Mutations in a nanobody against a Selenomonadaceae NADH-quinone oxidoreductase

Target, possibly a single domain of the enzyme: MRTQYFSKERLAKLVEVFPKATFDAEAEEPAFIVTAADFPAVLRALKEKEGFDRLGNLTAVDWKDHIEMVYHLYNMEENVKLEVKAALDSAAPVIESATSLYPGAEFEEREVYDLMGVEFLSHPDLRRILMPDNYPAHPLRKDFVAPVPKMEGGKLVWLKKAPTS

Starting nanobody: QVQLQESGGGLVQPGGSLRLSCAASGFTFSRYMMSWVRQAPGEGREWVSSIFNYGGFTYYADSVKGRFTIARDNVKNTLYLLMDSLKSDDTAVYYCARVDMPRDDVSWGQGTQVTVSS

Predicted structure:
Amino acid sequence: MRTQYFSKERLAKLVEVFPKATFDAEAEEPAFIVTAADFPAVLRALKEKEGFDRLGNLTAVDWKDHIEMVYHLYNMEENVKLEVKAALDSAAPVIESATSLYPGAEFEEREVYDLMGVEFLSHPDLRRILMPDNYPAHPLRKDFVAPVPKMEGGKLVWLKKAPTS
Amino acid sequence: QVQLQESGGGLVQPGGSLRLSCAASGFTFSRYMMSWVRQAPGEGREWVSSIFNYGGFTYYADSVKGRFTIARDNVKNTLYLLMDSLKSDDTAVYYCARVDMPRDDVSWGQGTQVTVSS
């Protein structure tokens, strides 16, 4: 039996509780778009009230002016899925860790931290997993420029090259 | 405590070859990018080469490209610099270095002297 998408009627009820949240009523499978500030409470309500007991995966997308977090949630009892999105400030991307509700998020959040530079508040062990621990950049960001080690002011530093225009 | 100990320097003729080693301890070597830096007499320190934690990505200053090879052994916690086609301009003290973010503090070894002269 194919997994069904969370209904627009149920999304509309969640917007009544979280009035800053939105979804595209014209989309066939609309993402539930929430603020980073509401995210912990939304995620708790989805798990505890709507039965979303499994986080399938999480990713981040760099749109230059913001980083979009994307969470794929599953209600295994009802066989229902939902996509939750939150926009983060590209200059200081911060969001509460999902690990308090979904312990399996731990390594995917480390991967997003490592490659995209998102800080996950209250994460139990937030550190790089793929890049060297002393790497000075996040290589999947759209503003990434490969750093070059150079001597400056008597110190060895990692210098980013200015982007060519 | 980070400890870096270079060895393998010496006197060599132009066109010769030399292998430098750096024994690392006091940190998880396999998690860190490592670098070689050199300082010629009367000059500032010059970056030579860097290598990622697993050896897949290497970087070289233009002055040494094609002549020097950086390598590492994460089992032995050892960084290497294989120097070929040495020139008098390569005469310097060579340092093993780990750059510590975010303050750009550097952990240095004691250095090993390389002298290229006829």
């Amino acid at each position: 039996m194919r997994t069904q998408y969370f209904s627009k009627e149920r999304l509309a009820k969640l917007v009544e509780v979280f009035p800053k949240a939105t979804f595209d009523a014209e989309a066939e499978e609309p993402a539930f778009i929430v603020t980073a500030a509401d995210f912990p409470a939304v995620l708790r309500a989805l798990k505890e009230k709507e039965g979303f007991d499994r986080l399938g995966n999480l990713t981040a997308v760099d749109w230059k002016d913001h980083i979009e977090m994307v969470y794929h949630l599953y209600n295994m009892e009802e066989n229902v899925k939902l996509e939750v999105k939150a926009a983060l400030d590209s200059a200081a991307p911060v969001i509460e860790s999902a690990t308090s509700l979904y312990p399996g998020a731990e390594f995917e959040e480390r991967e997003v931290y490592d490659l995209m530079g998102v800080e996950f508040l209250s994460h139990p062990d937030l550190r790089r997993i793929l890049m060297p621990d002393n790497y000075p950049a996040h290589p999947l960001r759209k503003d990434f420029v490969a750093p070059v080690p150079k001597m400056e002011g008597g110190k060895l530093v990692w210098l980013k090259k200015a982007p060519t225009s | 405590q980070v400890q870096l100990q270079e060895s393998g320097g010496g006197l060599v003729q132009p066109g010769g070859s030399l292998r430098l080693s750096c024994a690392a301890s006091g940190f998880t070597f396999s998690r860190y990018m490592m670098s070689w830096v050199r300082q010629a007499p009367g000059e500032g320190r010059e970056w030579v080469s860097s290598i990622f934690n697993y050896g897949g990505f290497t970087y070289y200053a233009d002055s040494v490209k094609g002549r020097f090879t950086i390598a590492r052994d994460n089992v032995k916690n050892t960084l290497y610099l294989l120097m070929d086609s040495l020139k008098s301009d390569d005469t310097a003290v060579y340092y093993c270095a780990r750059v510590d973010m975010p303050r750009d503090d550097v952990s240095w070894g004691q250095g090993t002297q390389v002298t290229v002269s006829s």

The site comprised a target loop, Arg128 to Pro136, and a largely hydrophobic patch on the strands carrying Pro149, Met151 and Leu156 to Trp158. The nanobody's CDR1 and CDR2 lay mainly against the loop, its framework met the strands, and CDR3 reached both. Numbering is sequential along each chain and follows no antibody scheme, so residues numbered above 118 are always the target's. All structures and effects on binding came from a predictive model, and none was measured in a laboratory.

Trial 1 made R31K and M101W in the starting design, which served as the current lead. Arg31 in CDR1 had formed a salt bridge with target Asp133 and a hydrogen bond to the Met131 backbone, while Met101 in CDR3 had rested on Pro136. The variant was predicted to bind more weakly. It could not be placed reliably on the target, so no contacts explained the loss, and the two mutations could not be judged separately.

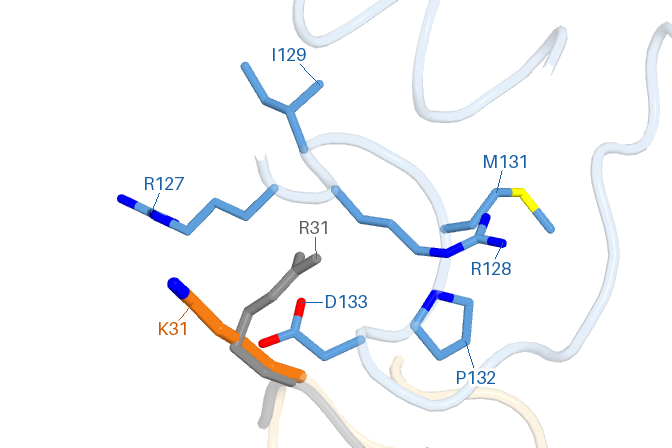
R31K near target Met131 and Asp133, with the old side chain in gray, the new one in orange and target residues in blue. These views use one predicted model apiece and draw its polar contacts as dashes; the text counts only contacts that most of the models share.

Trial 2 made M33Y in CDR1 and V99L in CDR3. Met33 had touched target Pro132 and Trp158, Val99 had touched Leu156, and both had backbone hydrogen bonds to Asn134. The modelled interaction got much stronger, and the variant became the current lead. With those contacts intact, Tyr33 also reached Tyr135 and Pro149, and Leu99 reached Pro149, Val157 and Trp158. The larger side chains probably filled the space between loop and strands better, although neither could be credited alone.

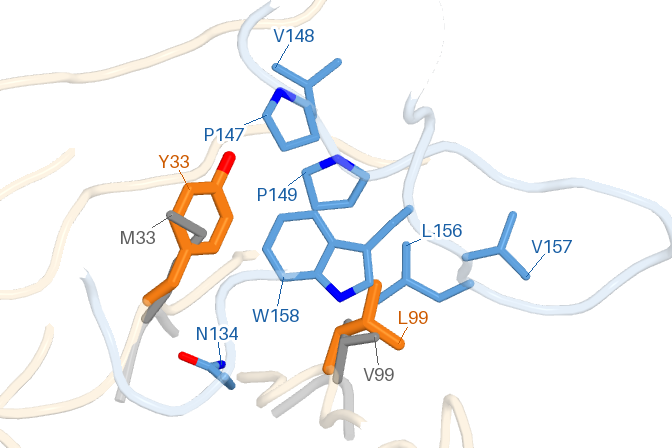
M33Y and V99L among target Asn134, Pro149, Leu156 and Trp158.

Trial 3 combined Y32H and Y33L in CDR1. Tyr32 had lain against target Asp133 and Asn134, and Tyr33 had spanned loop and strands. The predicted effect was strongly negative. No dependable binding pose emerged, but replacing adjacent tyrosines with smaller residues may have removed too much packing surface.

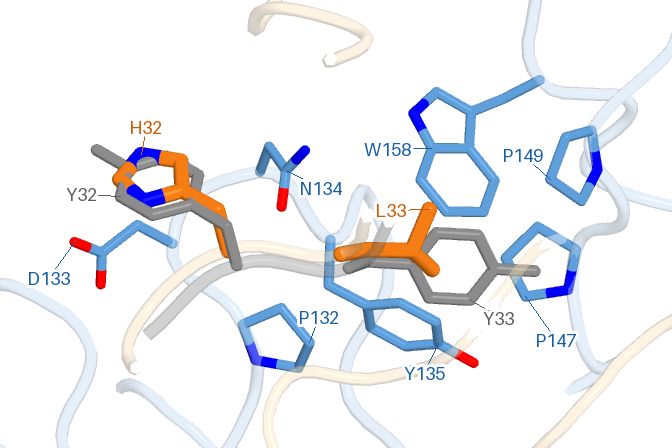
Y32H and Y33L beside target Pro132, Asp133, Asn134 and Trp158.

Trial 4 tested L99G, at the leucine that contacted target Pro149 and Leu156 to Trp158. This variant was predicted to bind far more weakly, and its position on the target was uncertain. Having no side chain, glycine presumably left the hydrophobic patch uncovered, and it may also have loosened CDR3.

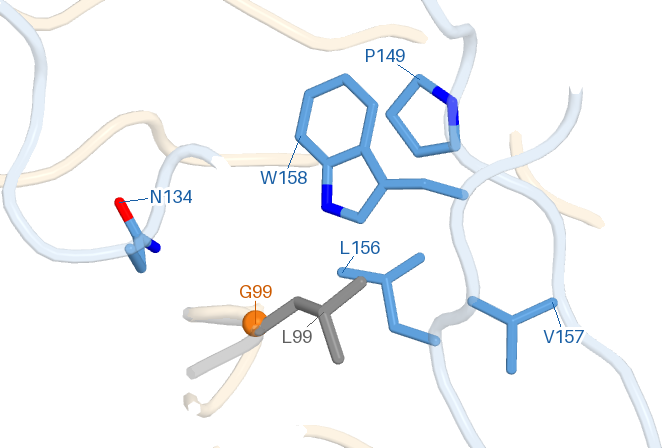
L99G facing target Pro149, Leu156, Val157 and Trp158.

Trial 5 made M101W alone. In the current lead, Met101 touched target Pro136 and Trp158. The variant was predicted to bind much more tightly and became the current lead, carrying Tyr33 and Leu99 forward. Trp101 kept those contacts and added Asn134 and Tyr135, while binder Asn53 gained a hydrogen bond to the target's Leu130 backbone. The broad indole ring likely covered this proline and aromatic surface better than a flexible methionine. That cast suspicion on R31K in trial 1, although positions 33 and 99 had differed then.

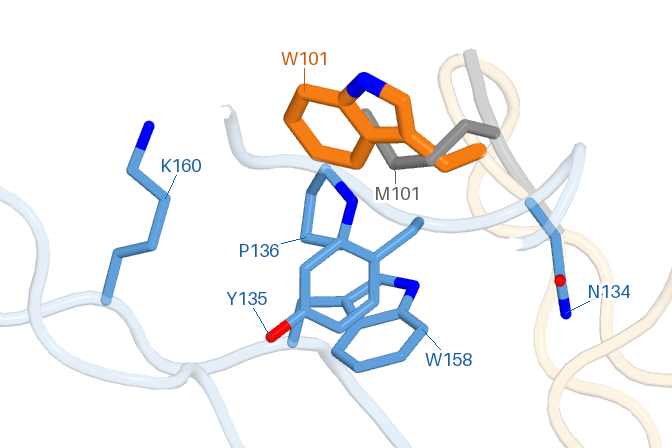
M101W against target Asn134, Tyr135, Pro136 and Trp158.

Trial 6 paired R31H with W101L. Arg31 by now formed hydrogen bonds to the backbones of target Ile129 and Met131 alongside its Asp133 salt bridge, and Trp101 covered Asn134 to Pro136 and Trp158. The modelled interaction became much weaker, with no trustworthy structure to inspect. A short, mostly neutral histidine probably could not replace arginine, and leucine offered less surface than tryptophan.

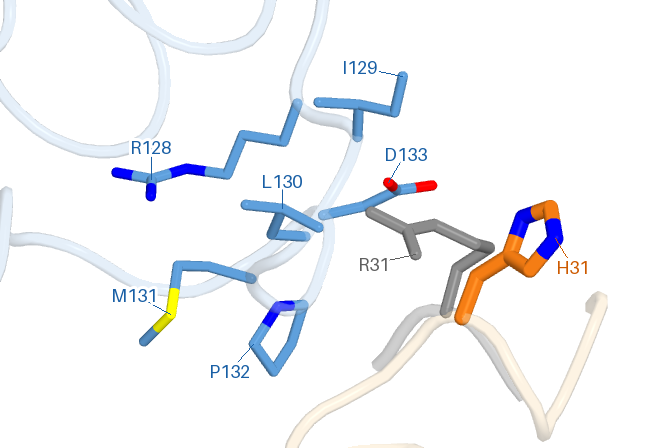
R31H beside target Ile129, Met131 and Asp133.

Trial 7 introduced R31Y and Y33R. Arg31 had paired with target Asp133, and Tyr33 had sat among Pro132, Tyr135, Pro149 and Trp158. A large negative effect was predicted, and the arrangement of the complex was unresolved. Plausible causes were the removal of a charge that had a partner and the addition of one among prolines and aromatic rings.

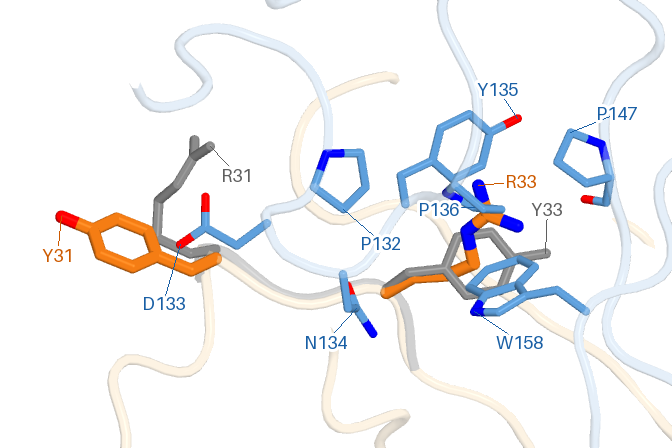
R31Y and Y33R laid onto the earlier design's pose, near target Asp133, Tyr135 and Trp158.

Trial 8 made F52I and L99Y. Phe52 in CDR2 had pressed against target Met131, Pro132 and Tyr135, and Leu99 against the strand patch. The pair was predicted to bind much more weakly, without settling into a credible pose. Isoleucine may have fitted the loop less well than a flat ring, or tyrosine may have been too bulky and polar at position 99.

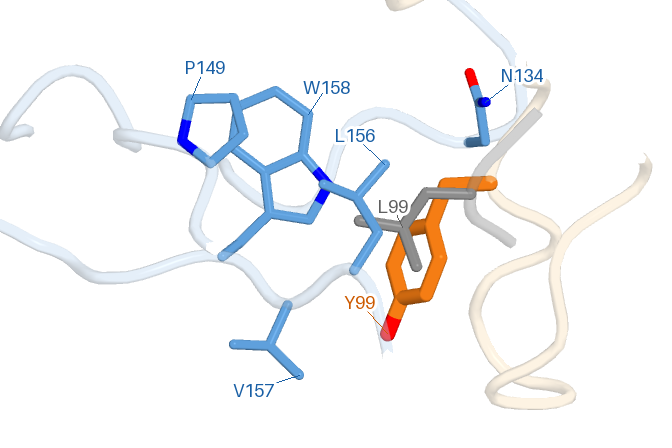
L99Y near target Asn134, Pro149, Leu156 and Trp158.

Trial 9 tested R31W alone, at the arginine that engaged target Ile129, Met131 and Asp133. The modelled interaction got far weaker. Trp31 still touched Asp133 and kept the main-chain hydrogen bond to it, but the salt bridge and the bonds to Ile129 and Met131 were gone, as was the bond from binder Asn53 to target Leu130. Bulk apparently could not substitute for arginine's charge and hydrogen bond donors.

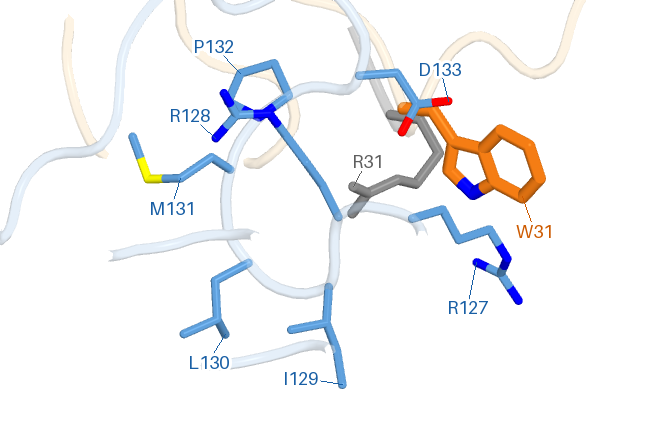
R31W along the target loop from Arg127 to Asp133.

Trial 10 combined D100I and W101M in CDR3. Asp100 had only grazed target Asn134 and Trp158, whereas Trp101 had lain across Asn134 to Pro136 and Trp158. The predicted effect was large and negative, and no reliable contacts could be read. Returning to methionine presumably gave up the gain of trial 5, leaving the role of D100I unknown.

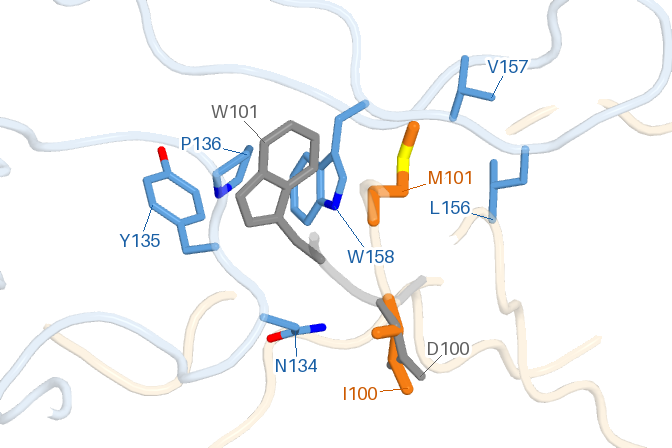
D100I and W101M laid onto the earlier design's pose, near target Asn134, Pro136 and Trp158.

Trial 11 made R31W with Y33N, at the partner of target Asp133 and the ring that bridged Pro132 and Trp158. The variant was predicted to bind far more weakly, and its placement was doubtful. R31W had already been costly alone, so any further loss of packing from the small, polar Asn33 could not be distinguished.

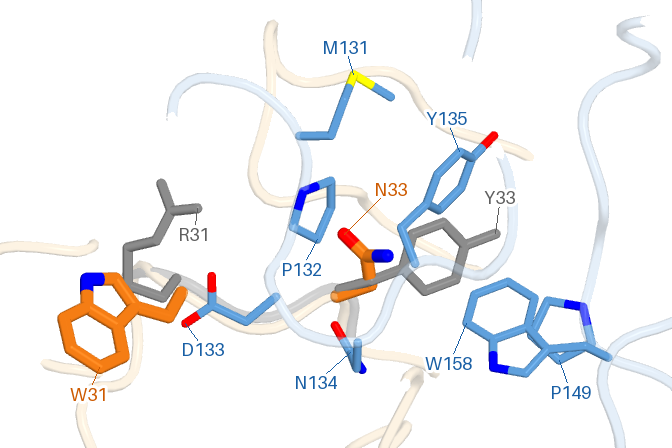
R31W and Y33N laid onto the earlier design's pose, near target Pro132, Asp133 and Trp158.

Trial 12 tested S35T at the end of CDR1, where serine had lightly brushed target Pro149. Predicted binding was about unchanged, and the current lead kept Ser35. Thr35 made only glancing contact with Pro149 and Leu156, suggesting that the extra methyl group fitted but buried little surface.

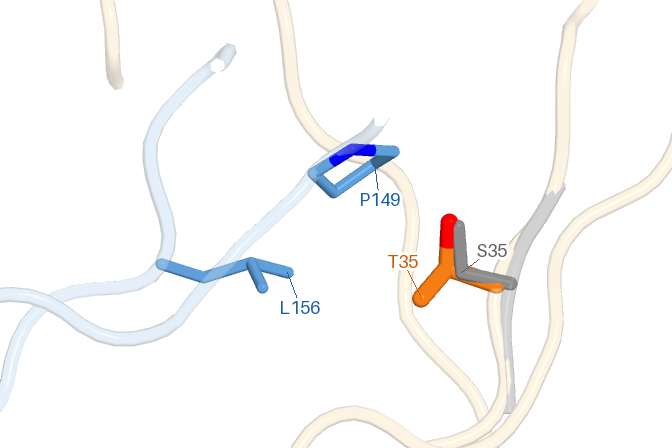
S35T near target Pro149 and Leu156.

Trial 13 made L99H, at the side chain lying against target Pro149, Leu156, Val157 and Trp158. The modelled interaction weakened sharply. There was no convincing pose, but a polar imidazole was probably a poor match for such nonpolar neighbours.

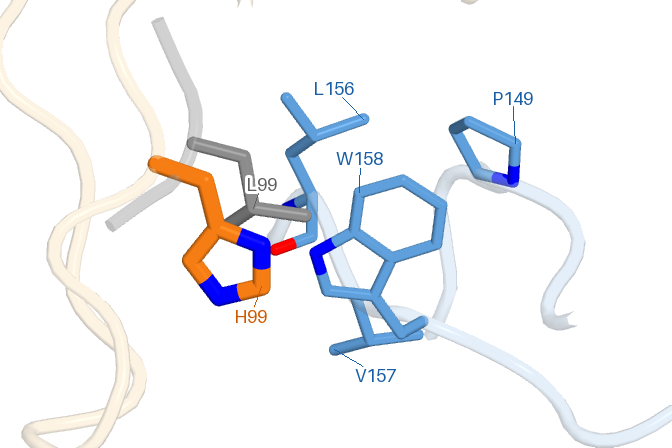
L99H facing target Pro149, Leu156, Val157 and Trp158.

Trial 14 paired R31S with S50F. Arg31 had held the target loop at Ile129, Met131 and Asp133, and Ser50 in CDR2 had just reached Pro149. The predicted effect was strongly negative, with the binding geometry left unclear. Serine could not supply the salt bridge, and a phenylalanine at position 50 may also have crowded the interface.

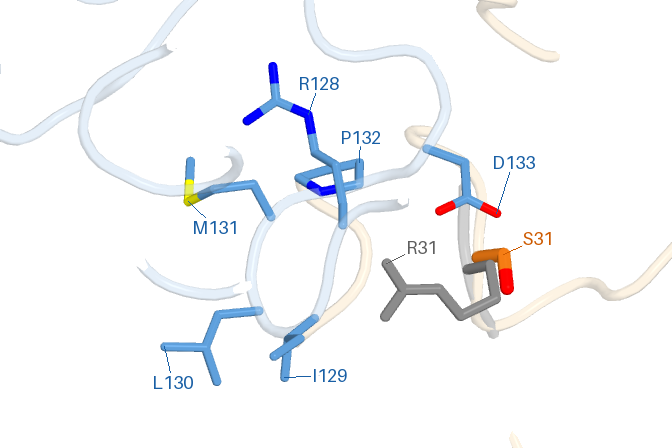
R31S laid onto the earlier design's pose, beside target Ile129, Met131 and Asp133.

Trial 15 introduced Y32N and L99K. Tyr32 had contacted target Asp133 and Asn134, and Leu99 the patch around Leu156. This variant was predicted to bind much more weakly and could not be positioned with confidence. Burying a lysine charge among hydrophobic residues was a likely penalty, though the lost tyrosine ring may have contributed.

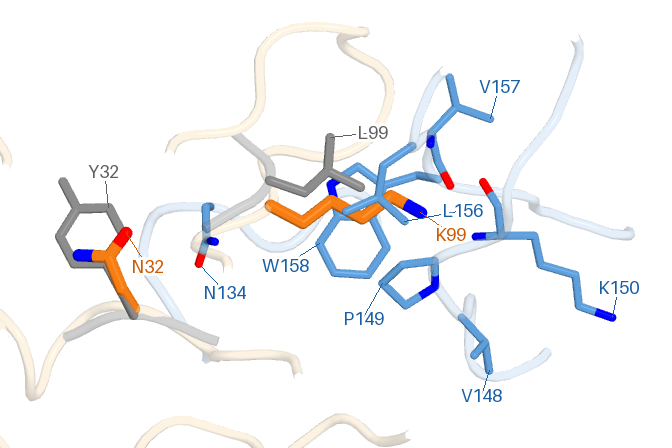
Y32N and L99K laid onto the earlier design's pose, near target Asn134, Pro149 and Leu156.

Trial 16 made Y59F and L99F. Tyr59 in CDR2 had skimmed target Ala146 and Val148, while Leu99 had covered the strand patch. The modelled interaction got much weaker. Phe99 retained leucine's partners, but Phe59 made no consistent contact. Binder Trp101 lost target Tyr135, although Arg31 gained a hydrogen bond to the Arg128 backbone. These shifts did not fully explain so large a loss; a rigid ring at 99 may have displaced CDR3, or the Tyr59 hydroxyl may have mattered.

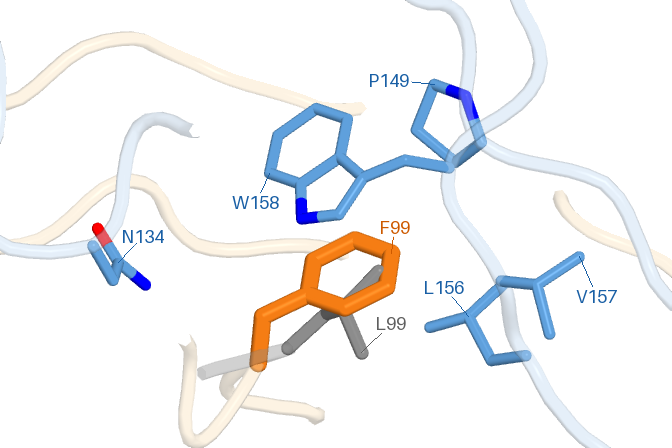
L99F among target Asn134, Pro149, Leu156 and Trp158.

Trial 17 tested Y59M alone, at the tyrosine bordering target Ala146 and Val148. The predicted effect was negative. Met59 settled against Val148 and Pro149, and binder Val37 picked up target Met151, but Tyr33 lost its contact with Tyr135 and Leu99 its contact with Pro149. New packing at the edge seemed to come at the expense of the central fit.

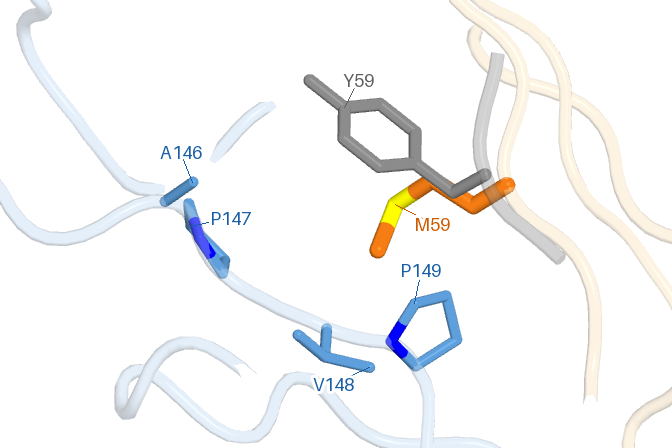
Y59M beside target Ala146, Pro147, Val148 and Pro149.

Trial 18 combined R31G and Y59H, at the partner of target Asp133 and the tyrosine near Ala146 and Val148. The variant was predicted to bind far more weakly. His59 rested on Val148, while Gly31 kept only the main-chain hydrogen bond with Asp133. Given trial 9, loss of the arginine was the likelier main cause, but His59 may have added to it.

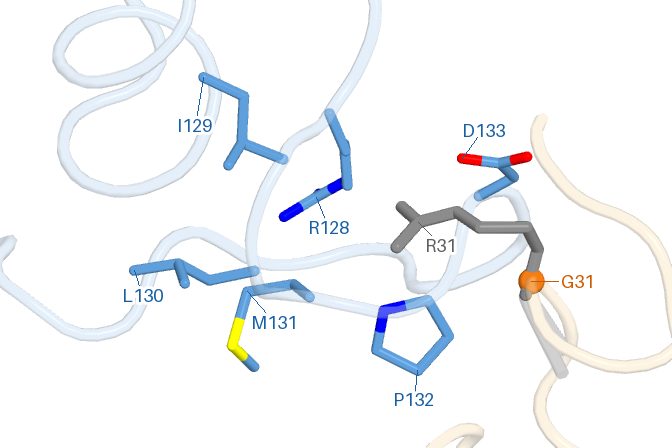
R31G along the target loop from Arg128 to Asp133.

The best design overall was that of trial 5, carrying M33Y, V99L and M101W. It was predicted to bind much more tightly than the starting nanobody, through a confidently modelled interface.

Final nanobody: QVQLQESGGGLVQPGGSLRLSCAASGFTFSRYYMSWVRQAPGEGREWVSSIFNYGGFTYYADSVKGRFTIARDNVKNTLYLLMDSLKSDDTAVYYCARLDWPRDDVSWGQGTQVTVSS

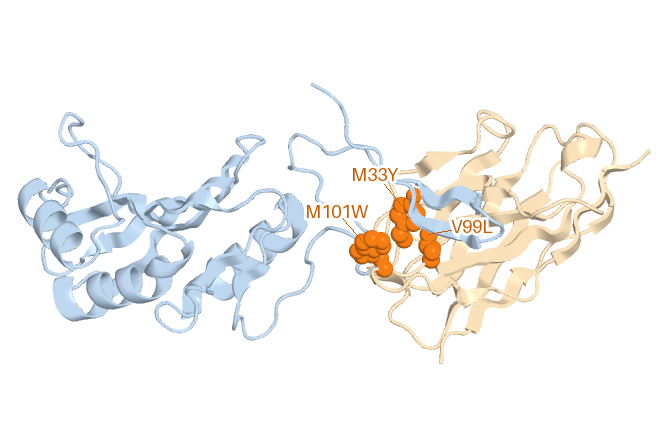
The final complex, with the target in pale blue, the nanobody in pale orange, and its Tyr33, Leu99 and Trp101 side chains as orange spheres.

Taken together, the predictions favored a polar anchor on the target loop beside closely fitted hydrophobic packing. The anchor was binder Arg31, long enough to pair with target Asp133 while donating hydrogen bonds to the loop backbone. The favored packing came from a tyrosine at 33 bridging loop and strands, a medium-sized aliphatic leucine at 99 against target Pro149 and Leu156 to Trp158, and a broad tryptophan at 101 over Asn134 to Pro136. Binder Tyr32, Phe52 and Asn53 supported the loop contact, and framework Val37, Arg45, Trp47 and Trp108 joined Val106 of CDR3 against the strands, though none of these was tested alone.

The predictions argued against replacing Arg31 and against glycine or histidine at 99. With less certainty, because the mutations came in pairs, they also disfavored charged or large aromatic residues at 99 and smaller or charged ones at 33. Smaller side chains at 101 were best avoided, as was extra contact at the edge, around position 59, that disturbed the packing of Tyr33 and Leu99.